The target was an alpha/beta hydrolase from Brevundimonas. Its site centered on the end of a helix and the turn that follows, flanked by strands and loops. All structures and outcomes here were computational predictions, and none was measured at the bench.

Target sequence: MSETFIQSTPHGDVTLEFDDDEQVIVWSPAGVKVGELTHREVDEDEPMVRLITHIFLEGEGGRYQGAGVMKRALVELQAYGYRMLCRPDDGISRDDGSHLTQDAPRFFARMESRGLVGRFG

Starting nanobody, numbered sequentially rather than by an antibody scheme: QVQLQESGGGLVQAGGSLRLSCAASGSISGVGARGWYRQAPGKQRELVAAILGLGKTYYANSVKGRFTISRDNAANTVYLQMNSLKPEDTAVYYCNVRRYLTVYSPEDYWGQGTQVTVSS

The predicted pose of the binder on its target:
């Protein structure tokens, strides 16, 4: 079962799709995947505490960046009962085809200052 | 303001079953993680089962395969089906609703608790 939210951007409305597979998928107005946020549990005794493993919004040349899309994803995940953490470094950006926004360190710093993400470790 | 009311506790022999209910009222509608915790005398409250806002479920290792959490969003109610009960399941069971405004500051709401006693 999935839930969706619409987020307006200067380049059209994107759809954030939340499901119980530990991911949020971002769809362009034309229905093309343009980004995602994935997360996993880090302690079987605290399943609501999640480590962000992959985050990007690079599809269609990154045109949907800077419009609060991933902020919205974090807000909704926390409303669903997840406590979202990230690693101090960005192992997220270096590996499995993942691409962070160009402002990834700045994005996490802003989200941390708002209490929307915490540090893992 | 959210209010939670547990029901369905009681005395049961080992091997038996109980179904707990947690009805929510007030300003909550379909949000947050819903959970069951339990506390035996002299012990800390521990997570038993949770169902998150997206429907993902979690169970403590001690209850996996025996307990099932489920929800009815139309009735704003969460259930805990407890099968194959053991004396060590004896505790006060609390339901909980949780969501986060910040990662450091959860919004927690707790029920009053319902006693489950499993005799040998």
């Amino acid at each position: 079962m999935s839930e969706t939210f619409i987020q307006s951007t200067p380049h059209g409305d994107v759809t954030l799709e939340f499901d119980d597979d530990e991911q949020v998928i971002v769809w362009s107005p034309a229905g093309v995947k343009v980004g995602e946020l994935t997360h996993r549990e880090v302690d079987e005794d605290e399943p609501m505490v999640r480590l962000i493993t992959h985050i990007f919004l690079e599809g269609e040349g990154g045109r949907y960046q800077g419009a609060g899309v991933m902020k919205r994803a974090l807000v909704e995940l926390q409303a669903y009962g997840y406590r979202m953490l990230c690693r101090p470094d960005d192992g997220i950006s270096r590996d499995d085809g993942s691409h962070l926004t160009q402002d990834a360190p700045r994005f996490f710093a802003r989200m941390e200052s708002r209490g929307l993400v915490g540090r893992f470790g | 303001q959210v209010q939670l009311q547990e029901s369905g506790g009681g005395l049961v022999q080992a091997g038996g079953s109980l179904r707990l209910s947690c009805a929510a009222s007030g300003s909550i509608s379909g949000v947050g993680a819903r959970g069951w915790y339990r506390q035996a005398p002299g012990k800390q409250r521990e997570l038993v089962a949770a169902i998150l806002g997206l429907g993902k479920t979690y169970y403590a290792n001690s209850v996996k395969g025996r307990f099932t959490i489920s929800r009815d969003n139309a009735a704003n109610t969460v259930y805990l089906q407890m099968n194959s009960l053991k004396p060590e399941d004896t505790a006060v069971y609390y339901c909980n609703v949780r969501r986060y405004l910040t990662v450091y500051s959860p919004e927690d709401y707790w029920g009053q608790g319902t006693q489950v006693t499993v005799s040998s």

At the start, binder A33 and G53 made backbone hydrogen bonds with target Y80. In CDR3, Y100 lay across target Q78, G81, Y82 and R83, while V103 engaged target R83 and the G115 to G118 loop. Each mutant was built on and compared with the best design so far, its parent.

R98L, Y100L and L101Y together placed the first mutant far below its parent in predicted binding. Binder R98 and L101 had only grazed the target, whereas Y100 had covered the central turn. Losing that ring was a plausible cause, but the mutant had no reliable pose and the mutations were not separated.

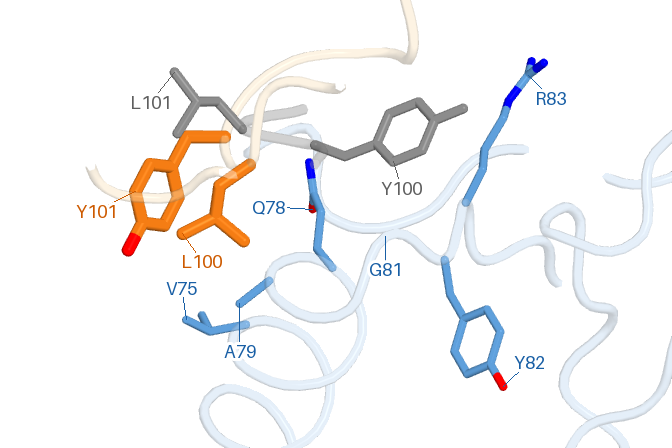
Y100L and L101Y near target Q78, G81, Y82 and R83, with old side chains gray, new ones orange and target residues blue. Each close-up shows one of several predicted models, with close polar atoms joined by dashes; the text goes by what most predictions agree on, which may be fewer bonds.

The verdict on R98K, Y100Q and Y104T was a large loss of predicted binding. Again, no dependable pose emerged. Binder Y104, like R98, had been peripheral, so suspicion fell on the loss of aromatic packing at 100, although both mutants had also replaced R98.

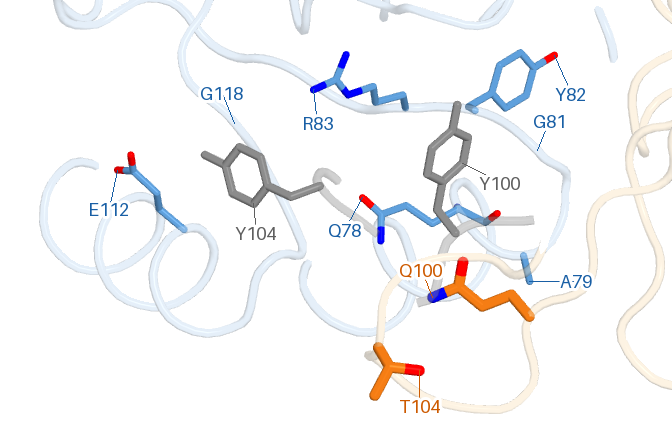
Y100Q and Y104T laid onto the parent's pose, near target Q78, Y82, R83 and E112.

Introducing L54P, Y58H and Y100W raised predicted affinity, and all three were kept. P54 held on to target Y80 but left F18. H58 still rested on target P47, and its hydrogen bond moved from R50 to Y82. W100 traded a backbone bond with target Q78 for a bond to the G81 backbone, while binder L52 gained packing on target Y80 and G81. A broad indole able to donate a hydrogen bond may have suited this turn, but its share of the gain was not isolated.

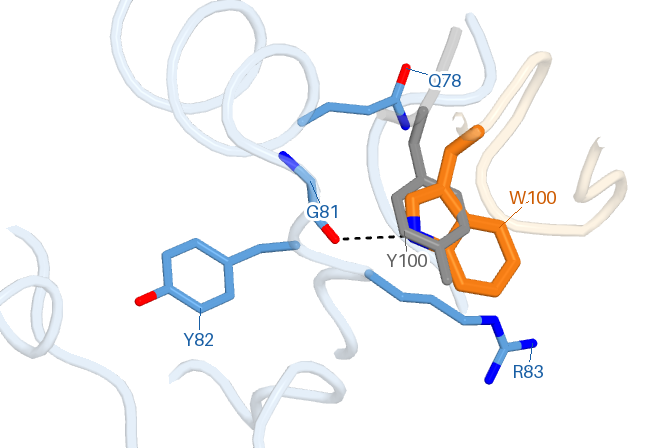
Y100W beside target Q78, G81, Y82 and R83.

Checked in silico, G53R looked like a wash and was not kept. The arginine formed salt bridges with target E3 and E76 and leaned on Y80. However, glycine's backbone bond to Y80 disappeared, as did packing of binder L52 on target G81 and binder V103 on target R83. Gains and losses may have canceled.

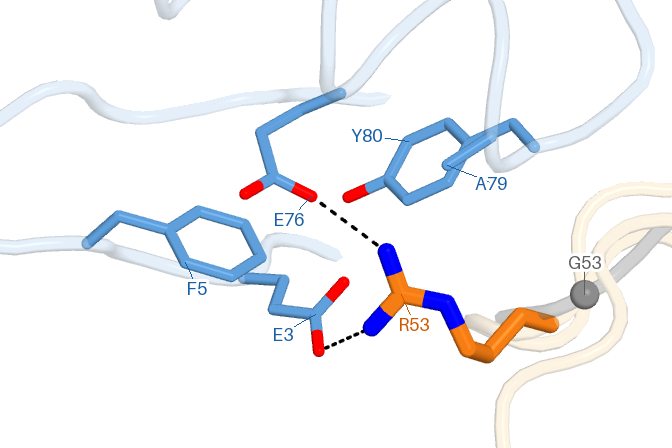
G53R with target E3, E76 and Y80.

The prediction for Y104N put it above the parent, and it was carried forward. Tyrosine had hydrogen-bonded to target E112 and lain against E112 and G118; asparagine bonded to R83 instead. A short polar side chain seemed better placed here, engaging a residue that binder W100 and V103 already contacted.

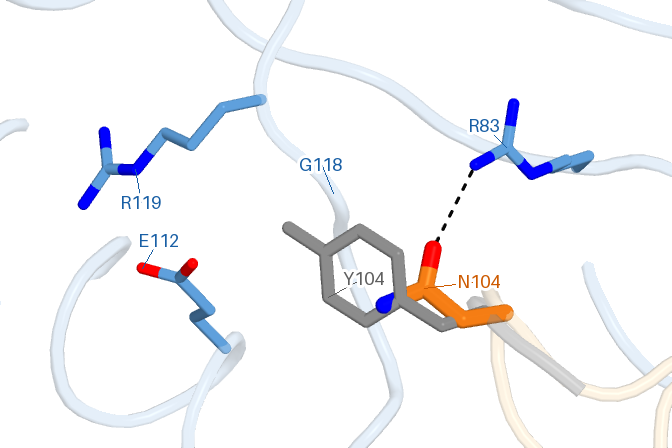
Y104N among target R83, E112, G118 and R119.

For G53P, P54V and T102A, the computed verdict was neutral, and the parent stood. Proline, which has no backbone NH, replaced the hydrogen bond to target Y80 with packing, while binder A33 gained a backbone bond to Y80. V54 reached target E3 and F18 as well as Y80, and A102 sat against target G115 as threonine had. The changes appeared to amount to an even exchange.

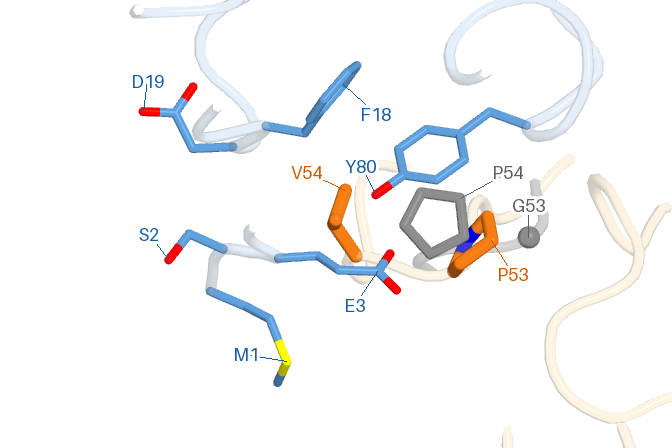
P54V and G53P near target E3, F18 and Y80.

Introducing G32A, L52A and G53Y lowered predicted affinity. Y53 gave up the backbone bond to target Y80, but packed against F18 and Y80 and bonded to the D19 backbone. A32 remained marginal. A52 retained target Y82 while losing M48 and Y80, so thinner coverage of that hydrophobic patch was one possible cause.

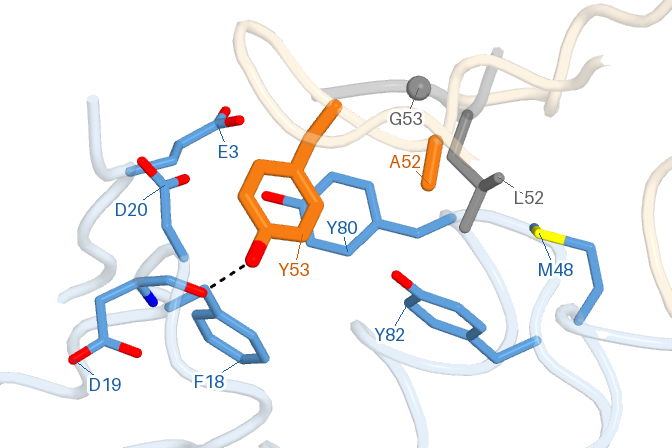
G53Y and L52A with target F18, D19, M48, Y80 and Y82.

In silico, N104Y, S105R and E107Y looked like a major downgrade. The restored tyrosine exchanged the bond to target R83 for bonds to E112 and the R119 backbone, and binder G53 lost its bond to target Y80. Binder positions 105 and 107 made no lasting contact before or after, though they could have altered the shape of CDR3.

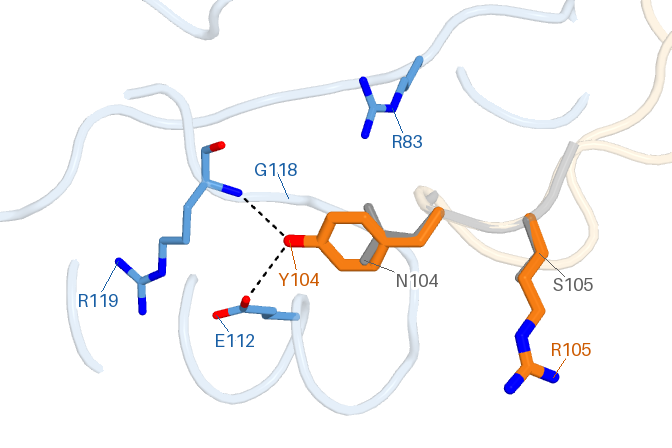
N104Y and S105R near target R83, E112, G118 and R119.

P54L alone ranked below the parent in predicted binding. Leucine kept target Y80 and added F18 and D19, and binder H58 picked up target E44. Meanwhile, binder A50 came away from target M48, and binder L52 from target Y80. Proline may have held CDR2 in a shape that served this central packing better.

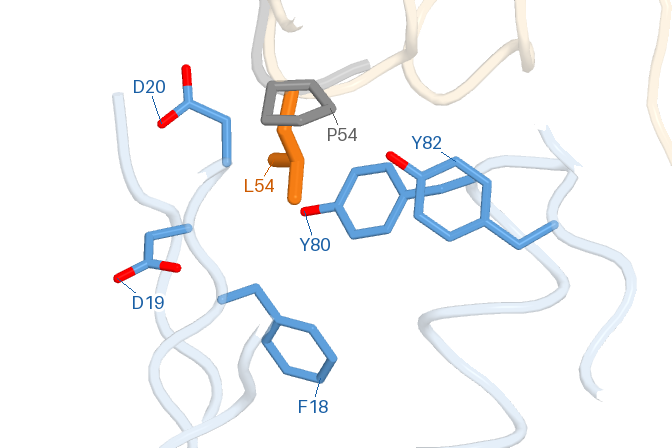
P54L near target F18, D19 and Y80, with the parent laid onto the new pose.

V103I was judged strongly destabilizing for the modeled complex. Valine had used its backbone to hydrogen-bond with target R83 and G115 while nestling against R83, G115, V117 and G118. Isoleucine kept only the packing on R83 and G118, and binder N104 also lost its bond to R83. The space was apparently too tight to take an extra carbon without displacing the backbone.

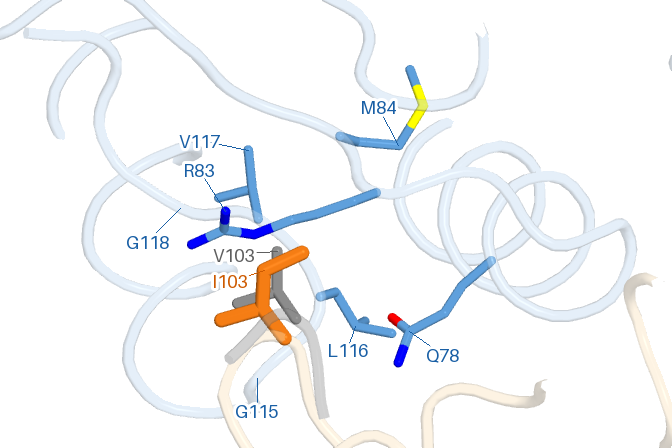
V103I with target R83, G115, V117 and G118.

Introducing A50D, G53V and T102V sharply lowered predicted affinity and left no trustworthy pose. In the parent, these positions had met target M48, Y80 and G115, respectively. A carboxylate beside hydrophobic M48 was a reasonable suspect, but there were no new contacts to confirm it.

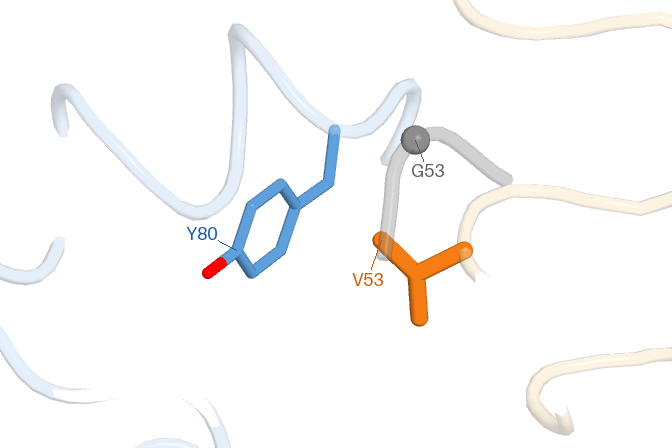
G53V laid onto the parent's pose beside target Y80.

Checked computationally, G32L looked like a severe downgrade. Glycine had only brushed target A79, Y80 and G81, and the mutant could not be placed with confidence. Lost contacts did not explain so large a drop; CDR1 may have needed glycine's small size or backbone freedom there.

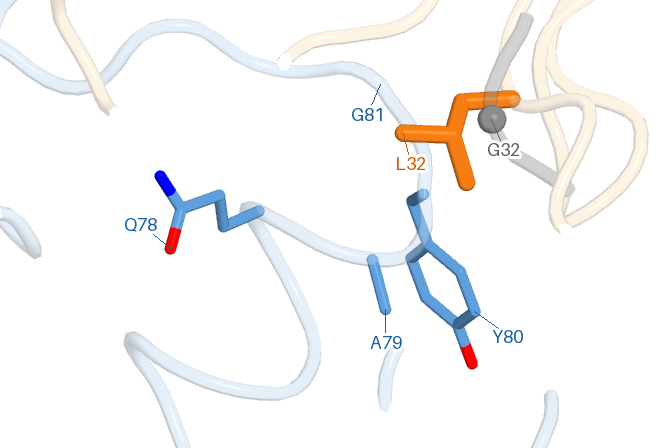
G32L near target Q78, A79, Y80 and G81.

Modeling placed L52G, G53D and P54R below the parent. The pose shifted, with R54 forming salt bridges to target E3 and E76, and both D53 and R54 making backbone bonds to target A79. Leucine's packing on target M48, Y80 and Y82 was lost, along with the bonds from binder W100 to target G81 and binder V103 to target R83. The new charge pairs seemingly could not make up for a disturbed core.

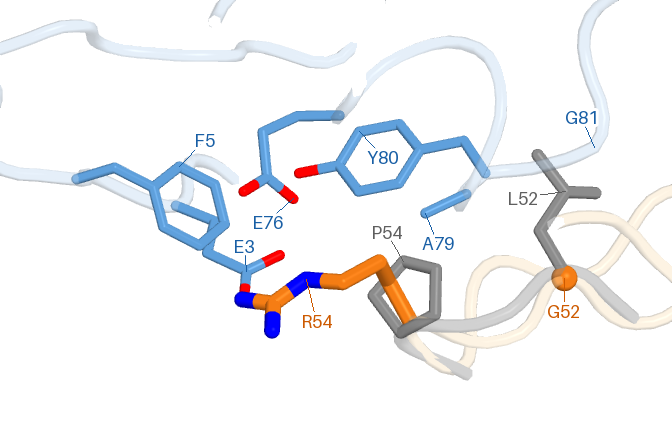
P54R and L52G near target E3, E76, A79 and Y80, with the parent laid onto the new pose.

The predicted verdict on G30A, G53R and K56M was stabilizing, and this mutant became the parent. R53 again paired with target E3 and E76 and lay on Y80. M56 replaced lysine's bond to the target D20 backbone with packing on F18 and D19, while position 30 still made no steady contact. Binder A33 and N61 gained backbone bonds to target Y80 and E44, respectively. Since G53R alone had been neutral on an earlier parent, the gain probably depended on its companions or the changed background.

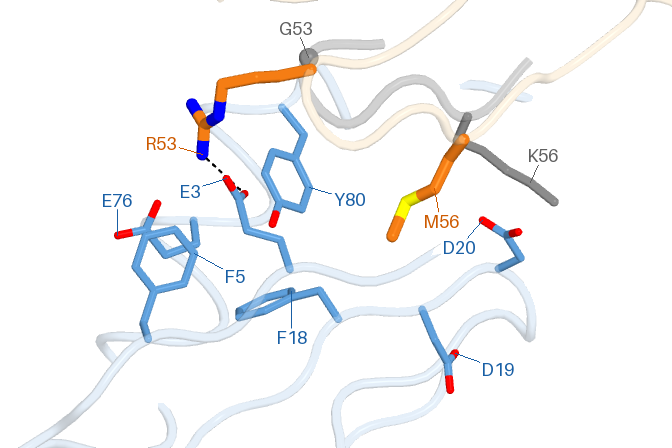
K56M and G53R with target E3, F18, D19, E76 and Y80.

Introducing P54L into this parent lowered its expected affinity. Leucine kept proline's contacts with target E3 and Y80 and extended to M1 and S2. However, binder A33 lost its bond to target Y80, and binder M56 left target F18 and D19. As before, leucine seemed to gain reach at the expense of its neighbors.

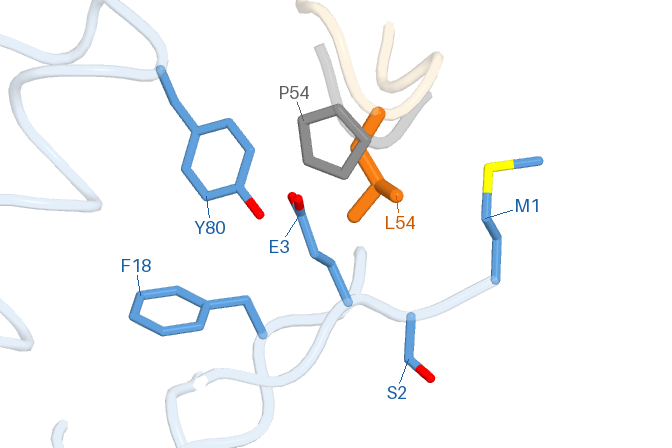
P54L near target M1, S2, E3, F18 and Y80.

The best design carried G30A, G53R, L54P, K56M, Y58H, Y100W and Y104N. Its predicted binding was far better than that of the start, with moderate confidence in the modeled interface.

Final sequence: QVQLQESGGGLVQAGGSLRLSCAASGSISAVGARGWYRQAPGKQRELVAAILRPGMTHYANSVKGRFTISRDNAANTVYLQMNSLKPEDTAVYYCNVRRWLTVNSPEDYWGQGTQVTVSS

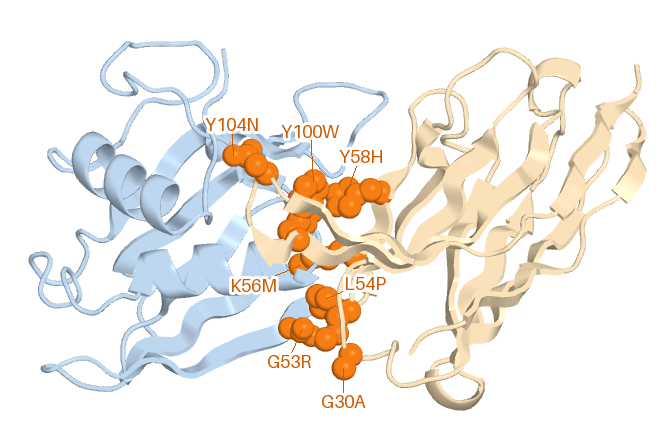
The final complex, with the target pale blue, the binder pale orange and side chains that differ from the start as orange spheres.

The predictions favored a binder that enclosed target Y80 to R83. In CDR3, that meant an aromatic residue at 100, valine at 103 with its backbone bonds intact, and asparagine rather than tyrosine at 104 to engage target R83. In CDR2, it meant leucine at 52 and alanine at 50 over target M48, proline at 54, and histidine at 58 bonded to target Y82. Position 53 tolerated several residues, and arginine facing target E3 and E76 did best alongside methionine at 56. The preferences at 50, 52, 56, 58 and 100 rested only on combined mutations. Single mutations argued against leucine at 32 or 54 and isoleucine at 103. More broadly, the predictions disfavored new contacts at the rim that came at the cost of central packing or backbone hydrogen bonds.